Researcher: The target is an HTH araC/xylS-type domain-containing protein from Bacteroidota.

Its sequence is: MTNVIEETILPTILVSDIDNAKREGIYRMSDVQLMQKVYDYILDNLDKPLPTLKELSRIFGTNEYKLKYGFKYLFKTSIYQFYNIKRLKKAHLLIQQTTIQLKEIALMFGFTTYPNFSKAFKKLFGYSPNDIKRKL

The starting minibinder is: SIAEIEKEIKQSKQTLGINEAKHKKDSEAAAKGEVTKDTLNKKDRDGGLEYINEVKADIAALEKELAEAKAQ

Structure prediction before any mutation:
């Protein structure tokens, strides 16, 4: 069930989609490569707050226009939505695989309150974190 | 190599043309008050123009590099 929801909400990135973006020529090849680096950076830092577009532009030496539109063009989702979905998916896995308290898992992924975590989780998965059967 | 520089120039000119066309379309729509959900706002149009200028500068630098390589 979760895999179907995941694929519906956040499209899987394919090598052919990246090659098509390079061939369409809307962005320079160096900017396409830069957006791929931004993608990897987000995946490597899901346990940390997402920097603002201004902060990301400074980190990557680019402008907010390229980040906003280049990333969405290449990956078919916004930077924030990508980050949020991916961190919730990691939280889901951690709930299934451990006995860590749900409040602690929410904090690990940067949710300041459990109600906010629970709302975001339920919006993505269609059920609350408490509904997951925890098997150790 | 000269061939790699020429390929990069060709690709950059394609990128420039596409972005210039988008900027012109959005600027004209905004001036007429005929914006759609796809029309960039002023901040983002300014960012798009900045990108256009980056690509122009890259093309100029590549053309200089090409001339230097051919003069070797």
């Amino acid at each position: 069930m979760t895999n179907v929801i995941e694929e519906t909400i956040l499209p899987t990135i394919l090598v052919s989609d990246i090659d098509n973006a390079k061939r369409e020529g809307i962005y320079r090849m160096s900017d396409v490569q830069l957006m791929q680096k931004v993608y990897d950076y987000i995946l490597d830092n899901l346990d940390k707050p997402l920097p603002t577009l201004k902060e990301l532009s400074r980190i990557f030496g680019t402008n907010e226009y390229k980040l906003k539109y280049g990333f969405k063009y290449l990956f078919k989702t916004s930077i924030y939505q990508f980050y949020n979905i991916k961190r919730l998916k990691k939280a889901h896995l951690l709930i299934q695989q451990t006995t860590i308290q749900l409040k602690e898992i929410a904090l690990m992924f940067g949710f300041t309150t459990y109600p906010n975590f629970s709302k975001a989780f339920k919006k993505l998965f269609g059920y609350s974190p408490n509904d997951i059967k925890r098997k150790l | 190599s000269i061939a790699e520089i020429e390929k990069e120039i060709k690709q950059s000119k394609q990128t420039l043309g596409i972005n210039e066309a988008k900027h012109k379309k959005d600027s004209e729509a905004a001036a007429k008050g005929e914006v759609t959900k796809d029309t960039l706002n002023k901040k983002d149009r300014d960012g798009g123009l900045e990108y256009i200028n980056e690509v122009k500068a890259d093309i100029a630098a590549l053309e200089k590099e090409l001339a230097e390589a051919k003069a070797q």

Modeller: All structures and binding effects here are computed, not measured.

Researcher: The first step gives the binder phenylalanine in place of Thr15 and glutamate in place of Gly47. What happens?

Modeller: Thr15 hydrogen-bonds to the target's Gly25 backbone and rests against Tyr27, while Gly47 grazes target Asn63 and Tyr65. The calculation strongly disfavors the pair and finds no reliable binding pose. Crowding is plausible, but either mutation could be responsible.

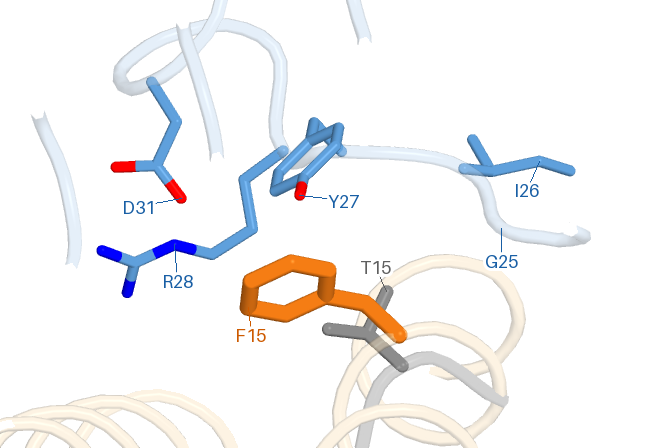
Phenylalanine (orange) in place of binder Thr15 (gray), with target residues including Gly25 and Tyr27 in blue. Throughout, dashed lines are the polar contacts of just the one model drawn; some don't hold up in repeat predictions, and the text doesn't count them.

Researcher: What about methionine in place of Leu40?

Modeller: This binder loop residue leans on target Tyr69. The ranking is essentially unchanged, so leucine stays. Methionine also reaches target Tyr65, and binder Glu54 gains a hydrogen bond to target Asn63, but binder Lys43 loses its salt bridge to target Glu64. These changes may cancel.

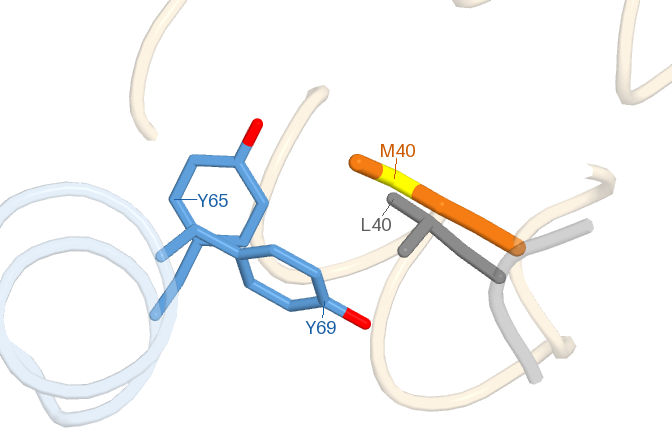
Methionine in place of Leu40, beside target Tyr65 and Tyr69.

Researcher: And tryptophan in place of Asn19, in the first helix?

Modeller: Asn19 hydrogen-bonds to the target's Ile26 backbone. The predicted effect is negative. Tryptophan keeps that bond and touches target Ile26, Tyr27 and Tyr65, but the salt bridges to target Glu64 and Lys68 disappear, as does Leu40's contact with target Tyr69. Accommodating the ring probably disturbs that patch.

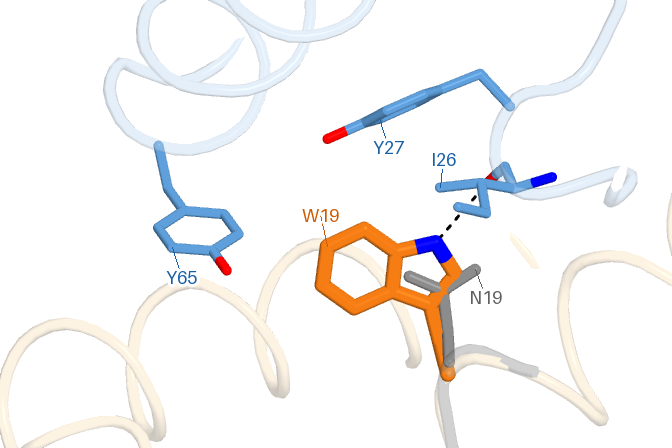
Tryptophan in place of Asn19, with target Ile26, Tyr27 and Tyr65.

Researcher: How about glutamate in place of Asp44 and asparagine in place of Asp58, in the second helix?

Modeller: Asp44 forms a salt bridge with target Lys68 and both hydrogen-bonds to and lies against Tyr69. Asp58 pairs with target Arg28. The variant ranks far lower, without a dependable pose. Lengthening one acid or neutralizing the other could upset those pairings.

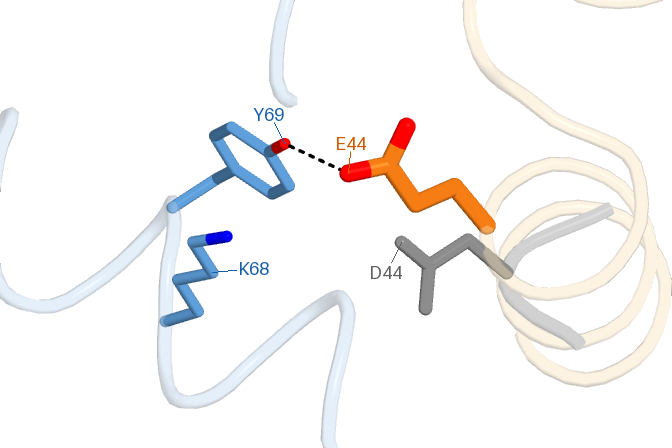
Glutamate in place of Asp44, near target Lys68 and Tyr69.

Researcher: What does phenylalanine in place of Ile18 do?

Modeller: Ile18, in the first helix, covers target Gly25 and Ile26. The prediction is about level, and isoleucine stays. The ring contacts only Ile26, so extra hydrophobic bulk seems tolerated but unhelpful.

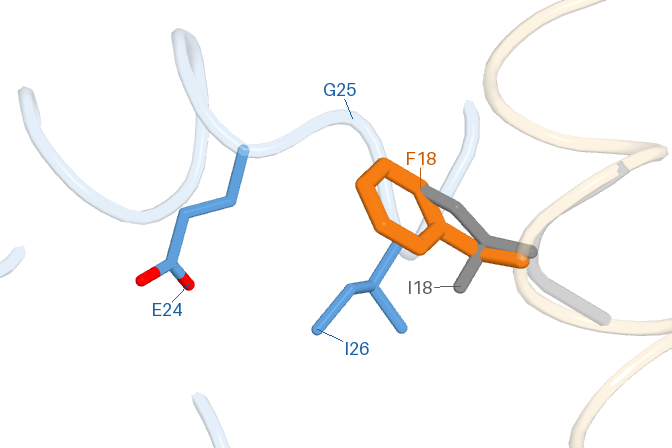
Phenylalanine in place of Ile18, with target Glu24, Gly25 and Ile26.

Researcher: And glycine in place of Asp44, with serine in place of Glu54?

Modeller: Asp44 holds target Lys68 and Tyr69, while Glu54 bridges target Arg28 and Lys66. The predicted loss is large, and no trustworthy pose emerges. Removing two acids probably leaves those basic residues short of partners.

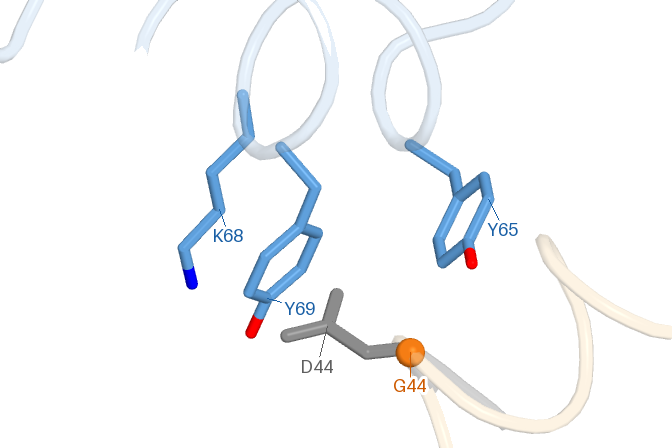
Glycine in place of Asp44, overlaid on the incumbent's pose near target Tyr65, Lys68 and Tyr69.

Researcher: What about glutamate in place of Lys10 and leucine in place of Ser12?

Modeller: Neither original residue, both in the first helix, touches the target consistently. The pair comes out ahead in the prediction and becomes the incumbent. Leu12 lies against target Arg28, plausibly using its hydrocarbon stem. Glu10 makes no lasting contact, though its charge may suit this basic surface. Their contributions cannot be separated.

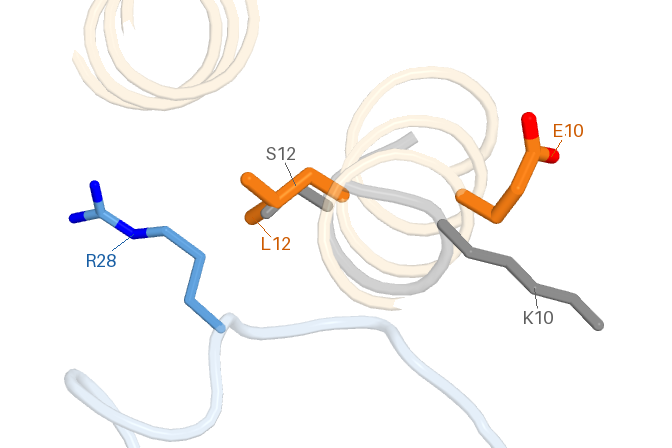
Leucine in place of Ser12 and glutamate in place of Lys10, with target Arg28.

Researcher: How does glutamine in place of Gly48 fare?

Modeller: Gly48, in the second helix, only brushes target Tyr65. The mutation is favored by the calculation and joins the incumbent. Gln48 rests on Tyr65 and hydrogen-bonds to it, while the binder's Gly47 backbone gains a bond to target Asn63. Glutamine likely fills unused space and may also steady the helix.

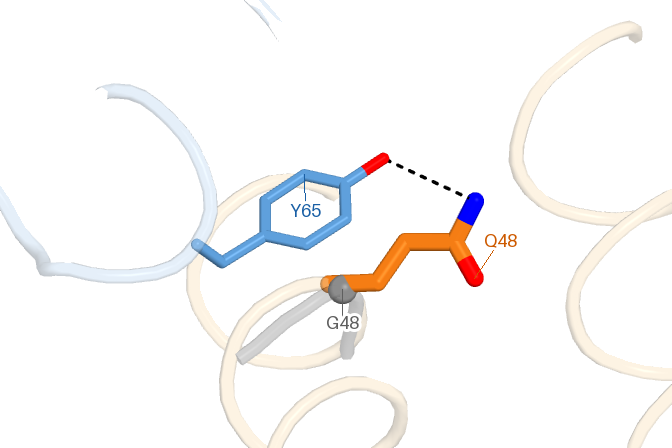
Glutamine in place of Gly48, beside target Tyr65.

Researcher: And serine in place of Asp58?

Modeller: Asp58 has the salt bridge to target Arg28. This step falls far behind the incumbent in the prediction. Serine, short and neutral, scarcely reaches the arginine, suggesting that the charge pairing matters.

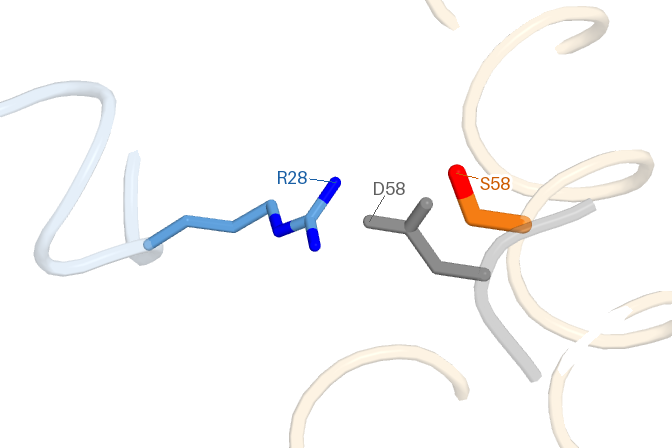
Serine in place of Asp58, with target Arg28.

Researcher: What of glutamate in place of Gln14, together with phenylalanine in place of Thr15?

Modeller: In the incumbent, Gln14 skims target Arg23, Glu24 and Gly25, and Thr15 holds target Gly25 and Tyr27. The predicted effect is strongly negative. Glu14 has no stable contact, and Phe15 touches target Arg23 and Tyr27. Hydrogen bonds to the target backbone at Gly25, Ile26 and Arg28 vanish. The ring may displace the binder along this loop, though neither mutation is isolated.

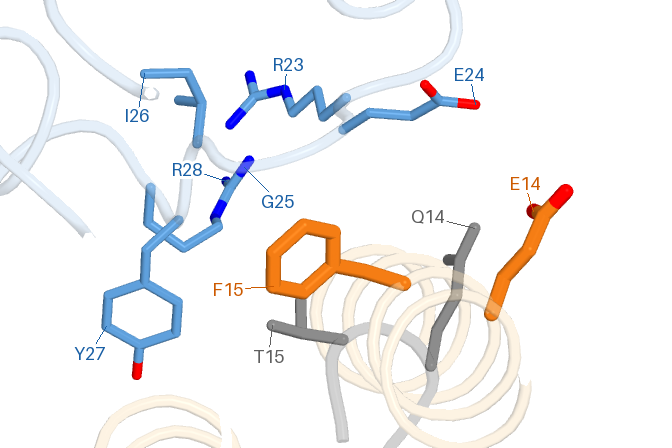
Phenylalanine in place of Thr15 and glutamate in place of Gln14, along target Arg23 through Arg28.

Researcher: Suppose there is glutamate in place of both Lys43 and Tyr51?

Modeller: Lys43 pairs with target Glu64. Tyr51 nestles among target Tyr27, Arg28, Asp31, Tyr65 and Lys66, hydrogen-bonding to Asp31 and the Arg28 backbone. The variant ranks far lower and cannot be placed reliably. Lost aromatic packing could contribute, as could repulsion from the target's acids.

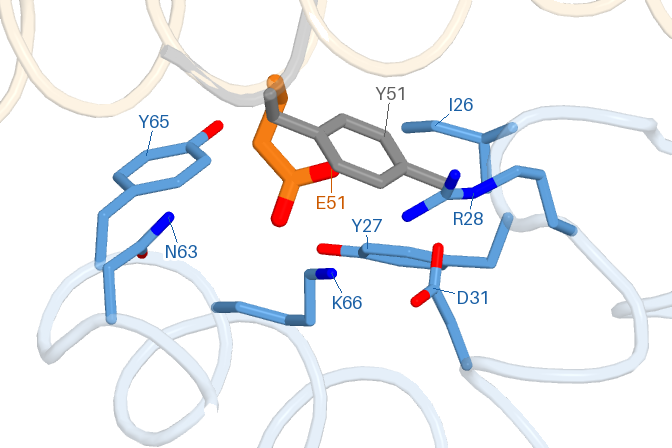
Glutamate in place of Tyr51, amid target residues including Tyr27, Arg28, Asp31 and Tyr65.

Researcher: What about lysine in place of Glu10 and proline in place of Gln48?

Modeller: Glu10 has no regular partner, while Gln48 bonds to target Tyr65. The calculation heavily disfavors this step. Lys10 stays unengaged, and Pro48 touches Tyr65 without the hydrogen bond. Binder Gly47 loses its bond to target Asn63, and binder Tyr51 leaves Tyr65. Proline probably distorts the helix, although the charge reversal may contribute.

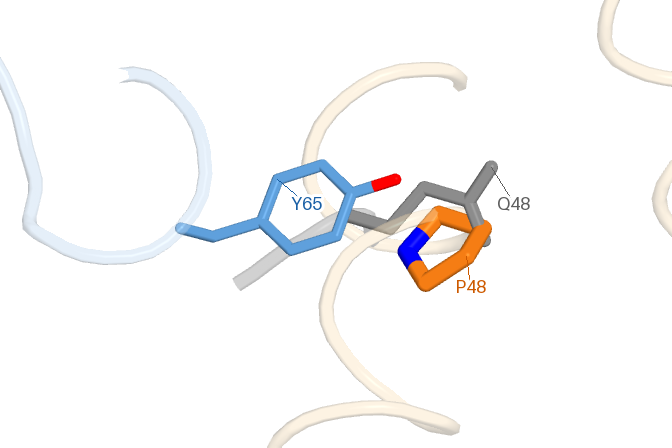
Proline in place of Gln48, next to target Tyr65.

Researcher: And phenylalanine in place of Asp44, with arginine in place of Glu54?

Modeller: These acids pair with target Lys68, Arg28 and Lys66, though Glu54 also sits near the like-charged target Asp31. The result is a large predicted loss, with no convincing pose. Any relief near Asp31 is presumably outweighed by lost salt bridges and a positive charge facing basic residues.

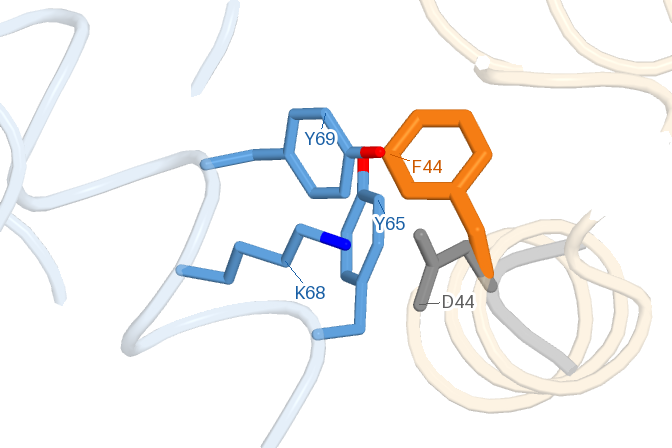
Phenylalanine in place of Asp44, overlaid on the incumbent's pose by target Tyr65, Lys68 and Tyr69.

Researcher: How about tryptophan in place of Asp44 and aspartate in place of Glu54?

Modeller: The same salt bridges are involved, along with Asp44's bond to target Tyr69. This pair ranks far below the incumbent, and its placement is uncertain. Tryptophan trades charge for bulk, while aspartate keeps the charge with less reach. Either could hurt.

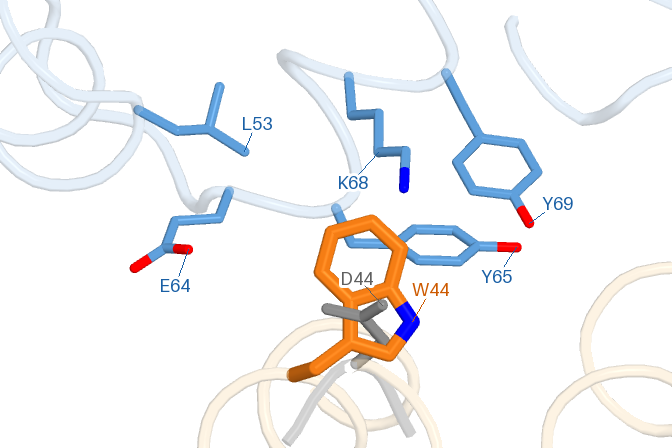
Tryptophan in place of Asp44, with target residues including Glu64, Tyr65, Lys68 and Tyr69.

Researcher: What does glutamate in place of Asp58 do?

Modeller: Asp58's partner is target Arg28. The predicted effect is neutral, so aspartate remains. Glutamate preserves the salt bridge that serine loses, suggesting that charge matters more than exact length here.

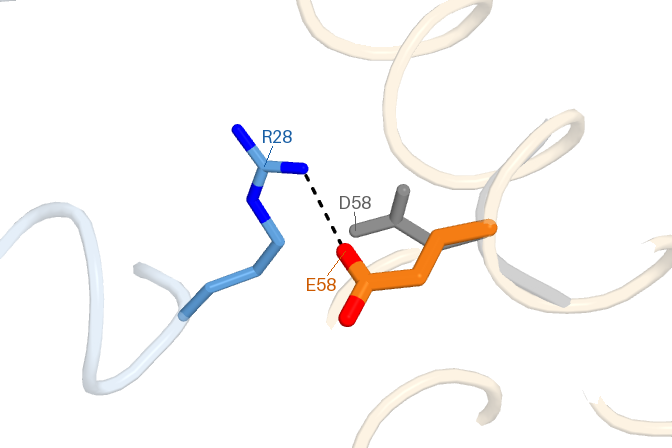
Glutamate in place of Asp58, beside target Arg28.

Researcher: And glutamate in place of Gly47, on its own?

Modeller: Gly47's backbone hydrogen-bonds to target Asn63. The mutation comes out far behind in the prediction. Glu47 keeps that bond and adds others to the target's Glu64 and Tyr65 backbone, but approaches Glu64's negative charge. Meanwhile, binder Thr15 loses target Gly25 and Tyr27, and binder Asn19 switches from target Ile26 to Gly25. Repulsion and a shifted fit likely outweigh the new bonds.

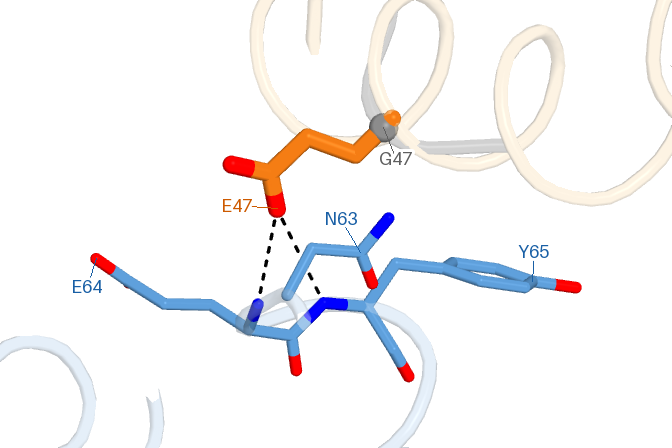
Glutamate in place of Gly47, with target Asn63, Glu64 and Tyr65.

Researcher: What about tyrosine in place of Glu50 and tryptophan in place of Tyr51?

Modeller: Glu50 hydrogen-bonds to target Asn63, and Tyr51 spans the target segments around Arg28 and Tyr65. The pair is strongly disfavored by the calculation, which yields no credible pose. Tryptophan is larger and lacks tyrosine's hydroxyl, so it may fit poorly, but losing Glu50 could also matter.

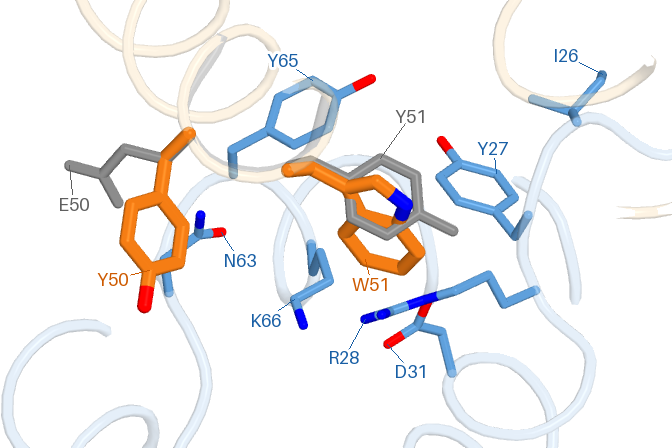
Tryptophan in place of Tyr51 and tyrosine in place of Glu50, overlaid on the incumbent's pose near target Arg28, Asp31, Asn63 and Tyr65.

Researcher: And aspartate in place of Ile18, with tyrosine in place of Leu40?

Modeller: Ile18 covers target Gly25 and Ile26, and Leu40 now touches target Tyr65 and Tyr69. The predicted loss is large. Tyr40 retains both contacts, whereas Asp18 holds none steadily. That points toward lost hydrophobic packing at position 18, without clearing the tyrosine.

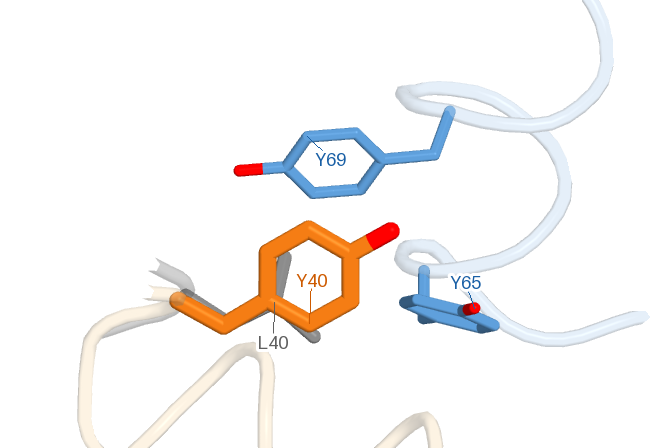
Tyrosine in place of Leu40, beside target Tyr65 and Tyr69.

Researcher: Which design is best overall?

Modeller: The incumbent, with glutamate in place of Lys10, leucine in place of Ser12 and glutamine in place of Gly48. It ranks far higher than the start, with a confidently predicted interface.

Its sequence is: SIAEIEKEIEQLKQTLGINEAKHKKDSEAAAKGEVTKDTLNKKDRDGQLEYINEVKADIAALEKELAEAKAQ

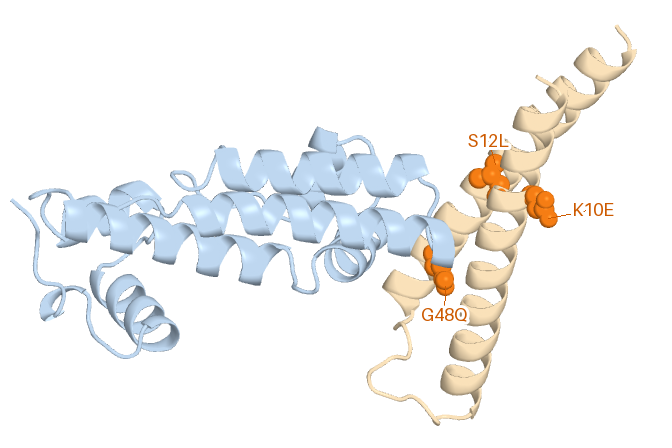
The final complex, with the target pale blue, the binder pale orange and side chains that differ from the start as orange spheres.

Researcher: What does this target want from a binder?

Modeller: The predictions favor a central tyrosine at binder position 51, flanked by acids at 44, 54 and 58 that meet target Lys68, Lys66 and Arg28. Either acid serves at 58, while support for Asp44, Tyr51 and Glu54 comes from contacts and paired mutations. Glutamine at 48 is favored against target Tyr65. The preferred model also has Thr15 and Asn19 bonding to the target's loop backbone, with hydrophobic side chains at binder positions 12, 18 and 40.

The predictions argue against removing those acids, against glutamate at 47 or tryptophan at 19 and, less directly, against phenylalanine at 15 or proline at 48. They favor added contacts that leave the existing salt bridges and backbone bonds intact.